The target is the Fe-S cluster assembly iron-binding protein IscA from Bacillus, and the binder is a nanobody. Both are numbered sequentially along the chains shown.

Target sequence: MFTITNAAQEVLERAIKQEQQNEDEKLYVRLAIGISSCTPQLLTLSLEEKPIRGDQVYPFDHIDILIHEDEFKYFHHKQLDYIRDALGEARFQLIKL

Starting nanobody: QVKLQESGGGLVQPGESLTLSCAVSVRILRINVLGWYRQAPGKQREMVASINPLFYEKYLDSVKGRFTVSRDNTKNTVKLQMNSLKPEDTAIYYCNANKFLSGDEEDYWGQGTQVTVSS

Predicted starting complex, target first:
């Protein structure tokens, strides 16, 4: 099961409103796990105009989230939250349910 | 496939400013991290500034307060405003885009633009 907090949804809804070309444009939030030779595994986010093959759409009250089927294992029993860390910097974080 | 094209490099005097621009072939809101790297002769390429379209900017310590990364979604560009330029900022500057899908990193680079600050 994958869920999001109200705090995360509110921030993502604002981001969509800032980026959409008009109120009628549908934007999705893609969640992904970044893996590179130079950085540790990191949660990343982007916006998309439409799903691609292999995407699962997770509808919430005000936003839709995309997770690609190859990445389901990273999001199983997780909740997306929006927090400020010990340095006061805002970030998204996956929390175990 | 994401294509990147830098512009705005040139020769300047110490203390002057330049604005680099990078044209991106897709809407930049789709890219997880956009950034600027530089490489001086005989040195390793280093990250100068990066921007996640939704969340935050990062900077190399030696450019903090002088350089600002920004984006323009309407023009599909990312910019680097470089103020108070110093001779040590002389390098080829590269635009970079990282896109993550299905756990794999897709890493795209421009051809670079030369910035020279006279000594």
């Amino acid at each position: 099961m994958f869920t999001i907090t109200n705090a995360a949804q509110e921030v993502l809804e604002r981001a969509i409103k800032q980026e959409q070309q008009n109120e009628d444009e549908k934007l999705y939030v893609r969640l992904a796990i970044g893996i590179s030779s130079c950085t540790p595994q990191l949660l990343t986010l982007s916006l998309e105009e439409k799903p691609i093959r292999g995407d699962q759409v997770y509808p919430f009250d005000h936003i839709d989230i995309l997770i690609h089927e190859d990445e389901f294992k990273y999001f199983h029993h997780k909740q997306l939250d929006y927090i400020r860390d010990a340095l006061g910097e805002a970030r998204f974080q996956l929390i175990k349910l | 496939q994401v294509k990147l094209q830098e512009s705005g490099g040139g020769l300047v005097q110490p203390g002057e400013s330049l604005t680099l621009s990078c044209a991106v072939s897709v809407r930049i809101l789709r890219i997880n991290v956009l950034g600027w790297y530089r490489q001086a002769p005989g040195k390793q390429r280093e990250m100068v500034a990066s921007i996640n379209p939704l969340f935050y900017e990062k900077y190399l310590d030696s450019v903090k307060g002088r350089f600002t990364v920004s984006r323009d979604n309407t023009k599909n560009t990312v910019k680097l405003q470089m103020n108070s330029l110093k001779p040590e900022d002389t390098a080829i500057y590269y635009c970079n885009a990282n896109k993550f899908l299905s756990g794999d990193e897709e890493d795209y680079w421009g051809q670079g633009t030369q910035v020279t600050v006279s000594s």

None of these nanobodies was ever made or tested; the structures and the effects on binding are all computed predictions.

## Round 1: L101Y + G103F

The starting design served as the first template. Both changes fell in CDR3. L101 packed against the target's R30, on a strand, and I52, in a loop, while G103 made a backbone hydrogen bond to the target's E71. Predicted binding change for L101Y + G103F: decrease. The template stayed as it was. The model gave no reliable placement for either new side chain. Two bulky rings replacing a medium-sized side chain and none at all may have been hard to fit, but the pair can't be separated.

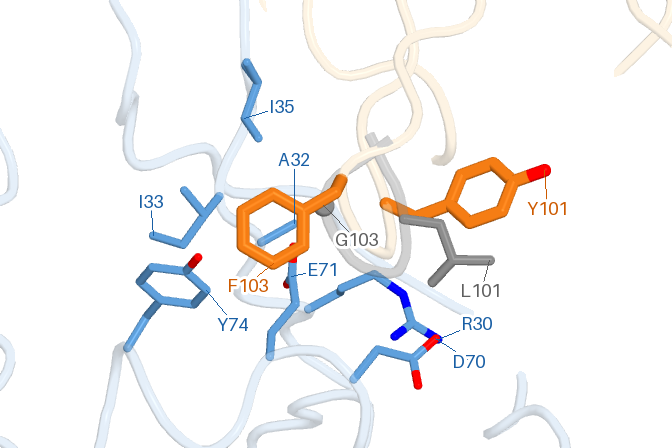
L101Y + G103F, with the old side chains in gray, the new ones in orange and target residues including R30, I33, D70 and E71 in blue. Each close-up shows one of several predicted models, with close polar atoms joined by dashes; some don't hold up in repeat predictions, and the text doesn't count them.

## Round 2: F55G + G103T

F55, in CDR2, packed on the target's L45 and F92, two strand residues. G103 again contributed its backbone hydrogen bond to E71. Here's the takeaway for F55G + G103T: binding was predicted to deteriorate badly, and the template was kept. The new contacts couldn't be modelled with confidence. Glycine has no side chain to cover L45 and F92, which probably hurt, though G103T may have shared the blame.

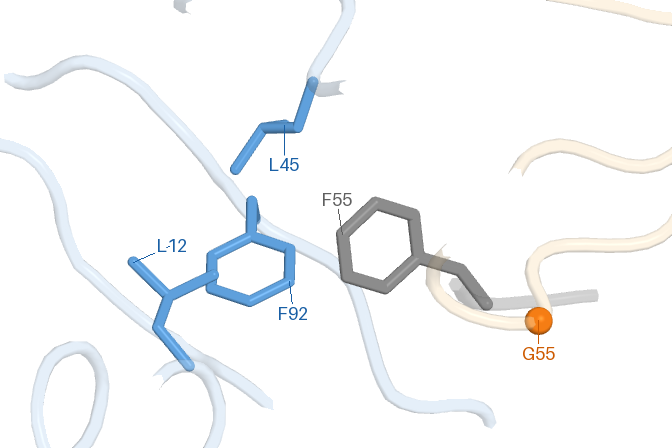
F55G, drawn with target residues L12, L45 and F92.

## Round 3: F100L

F100 sat in CDR3 and packed on two strand residues of the target, G34 and T44. This round changed it alone, to another hydrophobic residue. If I had to sum up F100L in a word, it'd be worse, by prediction. The template held. Leucine's own contacts came out too uncertain to read. Since it is also greasy, the likely loss was the flat aromatic ring rather than hydrophobicity as such.

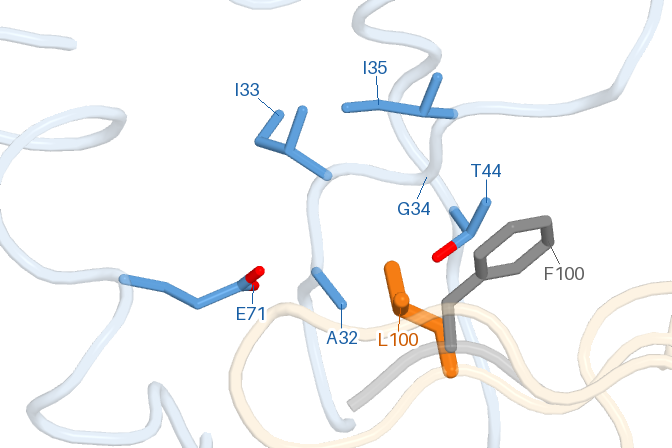
F100L, drawn with target residues including G34, I35, T44 and E71.

## Round 4: P53Y + F100A

P53, in CDR2, only grazed the target's helix residue E19, whereas F100 had its packing on G34 and T44. Predicted binding change for P53Y + F100A: a large decrease. The template was unchanged. Neither replacement had a dependable pose. Alanine removes nearly all of the phenylalanine's bulk, a plausible source of much of the damage, but this round couldn't show what P53Y did by itself.

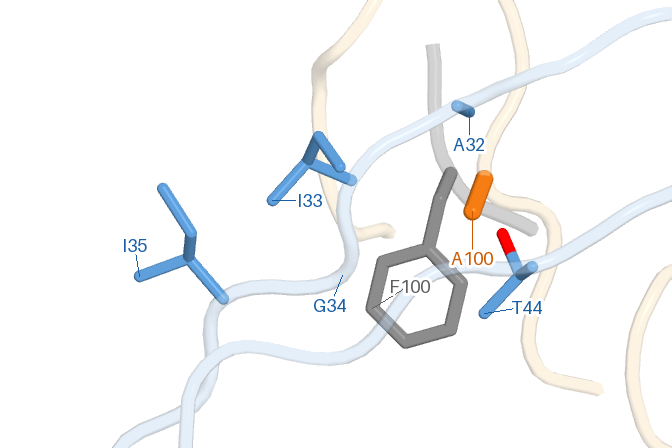
F100A, laid onto the earlier design's pose, with target residues including G34 and T44.

## Round 5: R27H + E105F

R27, in CDR1, was busy: its side chain hydrogen-bonded to the backbone of the target's E19, packed on Q21 and E49, and formed salt bridges with E25 and E49. E105, in CDR3, merely brushed I35 and S36. Here's the takeaway for R27H + E105F: predicted binding deteriorated, so nothing was carried forward. The modelled contacts of both newcomers were unsettled. Histidine is smaller than arginine and often uncharged, so it probably served those acids less well; the share due to E105F is unknown.

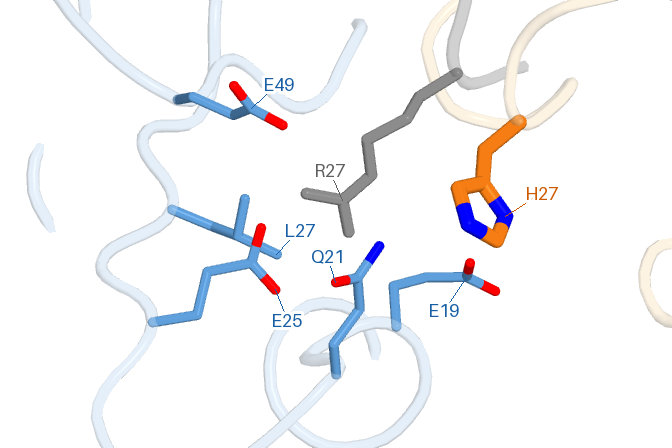
R27H, drawn with target residues E19, Q21, E25, L27 and E49.

## Round 6: R30S + F55G

The binder's R30, in CDR1, made a salt bridge with the target's E49, in a loop. F55 still covered L45 and F92. If I had to sum up R30S + F55G in a word, it'd be worse, as predicted. The template survived again. No trustworthy contacts emerged for either new residue. One change gave up a charge pair and the other a hydrophobic ring, and nothing here says which mattered more.

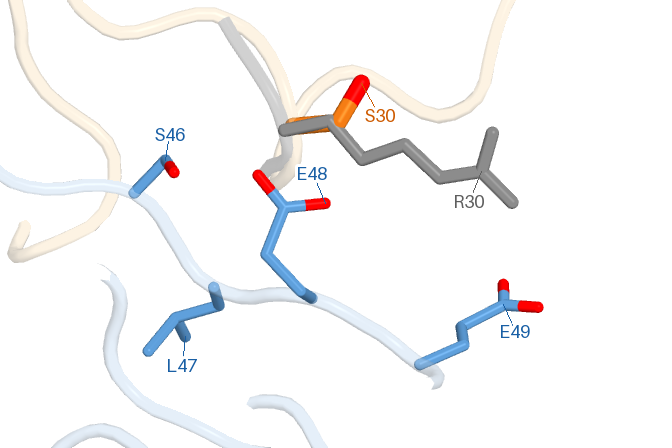
R30S, drawn with target residues S46, L47, E48 and E49.

## Round 7: E106Y

E106 lay near the end of CDR3 and had no steady contact with the target. Predicted binding change for E106Y: increase. It became the new template. Y106 didn't touch the target steadily either. Elsewhere, G103 lost its backbone hydrogen bond to E71, and the binder's K99 came close to the target's R30, a pairing of like charges. Neither shift would be expected to help, so the contacts don't explain the gain.

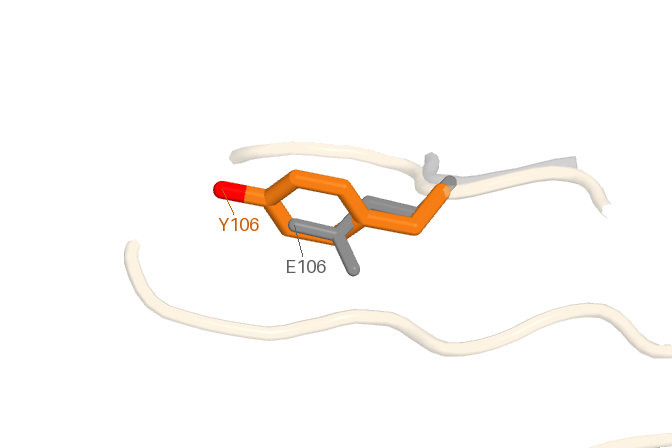
E106Y, with no target residue close enough to be drawn.

## Round 8: S102Y

In the new template, S102 of CDR3 hydrogen-bonded to the target's strand residue H68 and packed on it. Here's the takeaway for S102Y: binding was predicted to deteriorate, and the template stayed put. Y102 packed on H68 and I52, and G103 regained its backbone hydrogen bond to E71. Against that, S102's hydrogen bond disappeared and L101 lost its packing on I52. The larger ring may simply have displaced L101 from that spot.

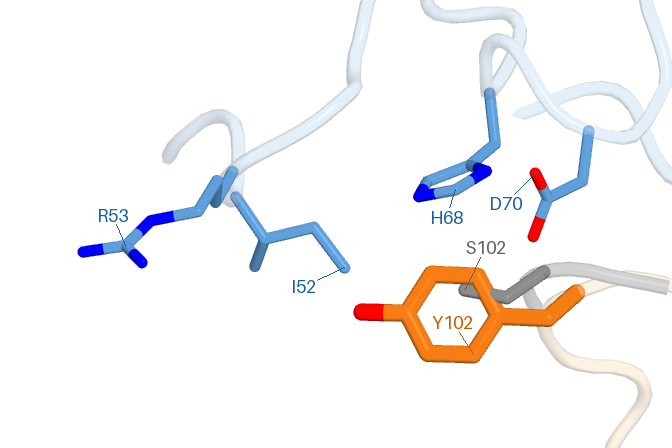
S102Y, drawn with target residues I52, R53, H68 and D70.

## Round 9: R30D + K58H

The binder's R30 was still paired with E49, while K58, in CDR2, had no steady contact with the target. If I had to sum up R30D + K58H in a word, it'd be worse, and by a wide predicted margin. The template was retained. The model was unsure where both replacements sat. R30D puts a negative charge where a positive one had faced an acidic residue, so repulsion is a reasonable suspect, with K58H an unseparated companion.

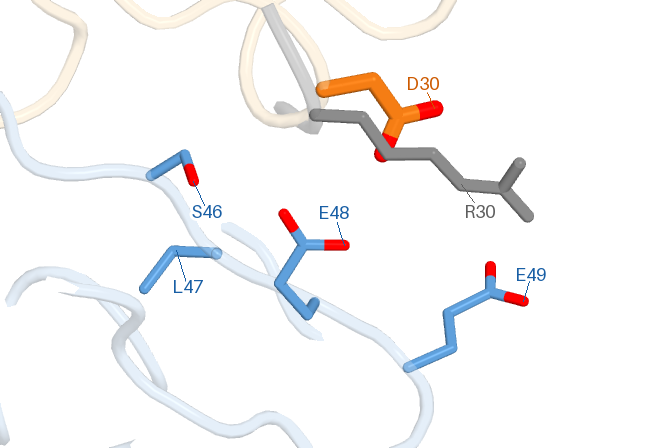
R30D, drawn with target residues S46, L47, E48 and E49.

## Round 10: R27K

This change tested R27 alone and kept its positive charge. The arginine hydrogen-bonded to the backbone of E19, packed on Q21 and bridged E25 and E49. Predicted binding change for R27K: a large decrease. The arginine remained in the template. Lysine's contacts couldn't be pinned down. Charge alone was evidently not enough in the model; arginine's broader head group, able to serve several partners at once, is the likely difference.

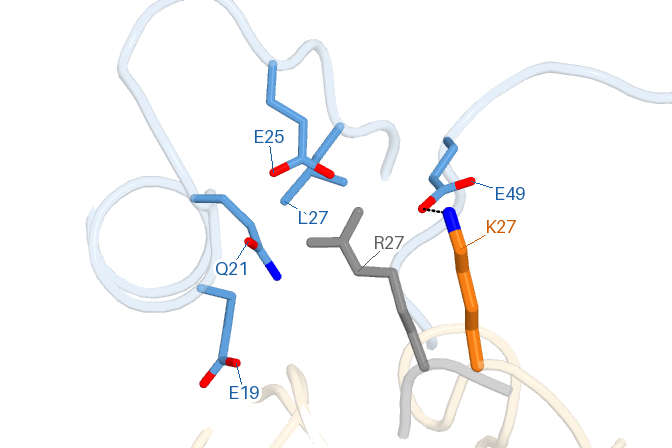
R27K, drawn with target residues E19, Q21, E25, L27 and E49.

## Round 11: L54F + S102D

L54, in CDR2, packed along a target strand at L45, S46 and L47, and S102 kept its contacts with H68. Here's the takeaway for L54F + S102D: a severe deterioration in predicted binding. The template didn't move. No clear pose was found for either side chain. Phenylalanine is bulkier than leucine and aspartate adds a negative charge near the target's D70, so either could have done harm.

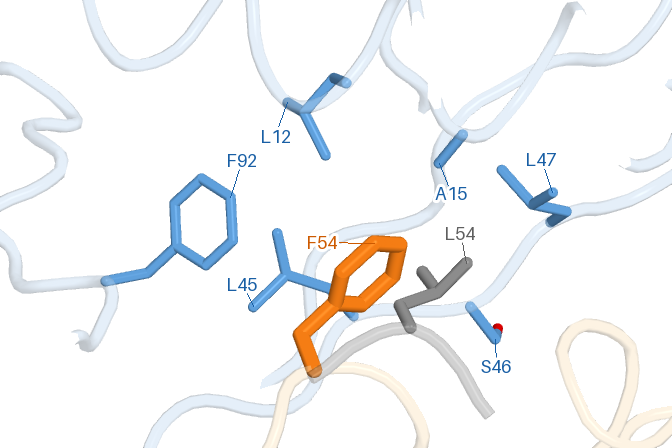
L54F, drawn with target residues including L45, L47 and F92.

## Round 12: F55D

F55 now packed on L12, L45 and F92 of the target, and this time it was changed alone. If I had to sum up F55D in a word, it'd be worse, with a large predicted loss. F55 stayed in the template. The aspartate's placement was left unresolved. A charged side chain is a poor match for three hydrophobic neighbors, which is probably reason enough.

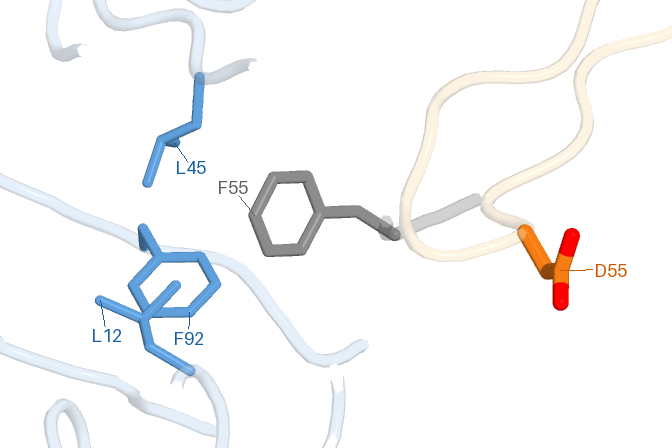
F55D, laid onto the earlier design's pose, with target residues L12, L45 and F92.

## Round 13: P53V

P53 still did little more than graze E19. Predicted binding change for P53V: increase. The valine went into the template. V53 packed on the target's L45 and L47, and the framework residue N73 gained packing on E19. A compact hydrophobic side chain beside two leucines is the likely benefit.

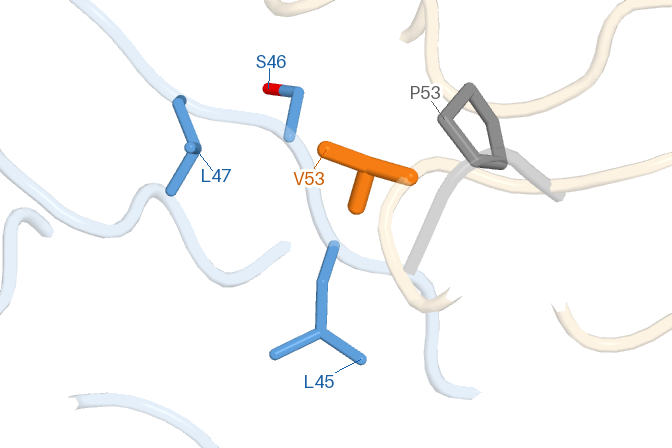
P53V, drawn with target residues L45, S46 and L47.

## Round 14: L29A + R30S + S102G

L29, in CDR1, packed on E19, L27 and L47 and shared a backbone-to-backbone hydrogen bond with L47. R30 bridged E49, and S102 packed on H68. Here's the takeaway for L29A + R30S + S102G: predicted binding improved, and all three changes were carried forward. A29 kept the backbone bond and the packing on E19 and L47. S30 and G102 made only light contact, while R27 gained packing on E49. Smaller side chains may have let R27 settle closer, but credit can't be divided among the three.

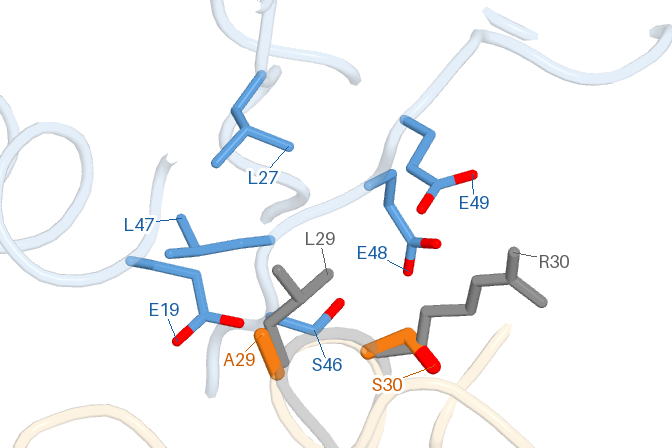
L29A + R30S, drawn with target residues including E19, L27, L47 and E49.

## Round 15: L101V

L101 packed on the target's R30 and I52. If I had to sum up L101V in a word, it'd be neutral, by prediction. The template kept its leucine. V101 still packed on R30 but no longer on I52, so that second contact seemed to carry little weight.

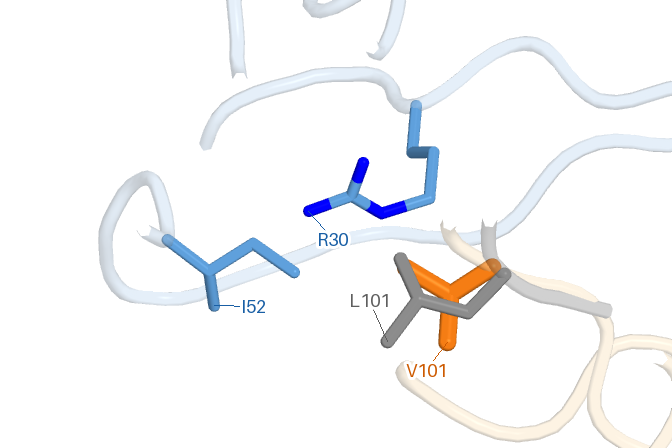
L101V, drawn with target residues R30 and I52.

## Round 16: F100Y

F100 held its place against G34 and T44. Predicted binding change for F100Y: none to speak of. The phenylalanine stayed. Y100 packed on the same two residues, which suggests that the ring matters and the added hydroxyl doesn't.

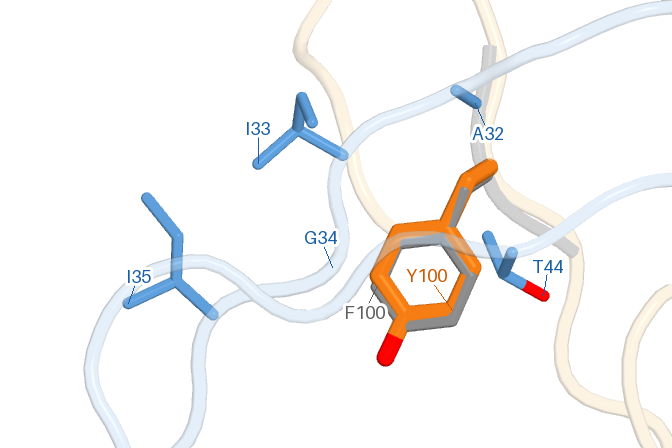
F100Y, drawn with target residues including I33, G34 and T44.

## Round 17: F55N + L101V

By this point F55 had drifted off its hydrophobic neighbors and only skimmed the target's helix residue Q18. L101 was as before. Here's the takeaway for F55N + L101V: binding was predicted to improve, and both changes entered the template. N55 touched Q18 just as lightly, V101 packed on R30, and N73 gained a side-chain hydrogen bond to the backbone of E19. L101V alone had been neutral on this same template, so the gain points to F55N, perhaps because a polar residue suits a spot no longer buried against grease.

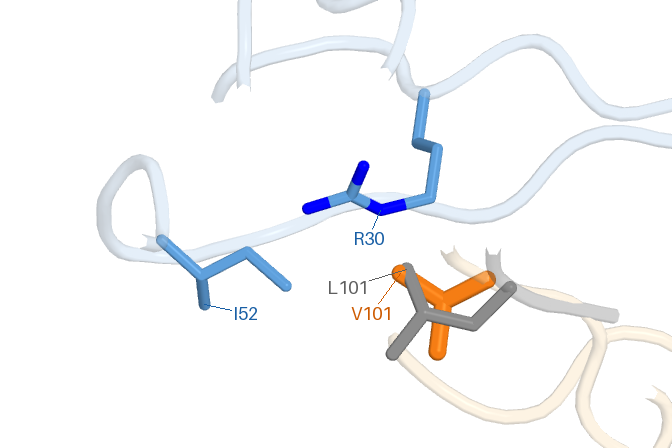
L101V, drawn with target residues R30 and I52.

## The final design

The last template was the best of the run, with binding predicted to be far stronger than the starting design's. It carries L29A, R30S, P53V, F55N, L101V, S102G and E106Y.

Final nanobody: QVKLQESGGGLVQPGESLTLSCAVSVRIASINVLGWYRQAPGKQREMVASINVLNYEKYLDSVKGRFTVSRDNTKNTVKLQMNSLKPEDTAIYYCNANKFVGGDEYDYWGQGTQVTVSS

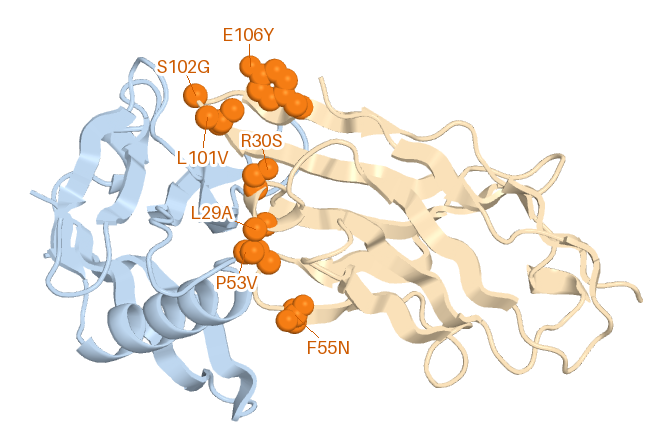
The whole final complex, with the target in pale blue, the binder in pale orange and the side chains that differ from the start as orange spheres.

## What this target wants from a binder

The predictions favor arginine at 27, facing the target's E19, E25 and E49; lysine failed there alone, and histidine failed in company. R71 and K99 also pair with acids, E19 and E48, though neither was varied. Position 30 needs no charge, since serine was accepted in round 14, but aspartate is best avoided.

Position 100 calls for an aromatic ring against G34 and T44: tyrosine matched phenylalanine, while leucine lost ground. In CDR2, small or medium hydrophobic residues at 53 and 54 suit the strand around L45 and L47. Valine at 53 helped by itself; the case against phenylalanine at 54 is clouded by S102D.

Position 55 depends on context. While F55 covered L45 and F92, aspartate was costly; once it had let go, asparagine was favored. In the final model, L54 covers those two residues instead. At 101 valine is enough, and at 102 a small residue looks safer than tyrosine. The benefit of tyrosine at 106 is predicted but unexplained, so it is the lesson to generalize from least.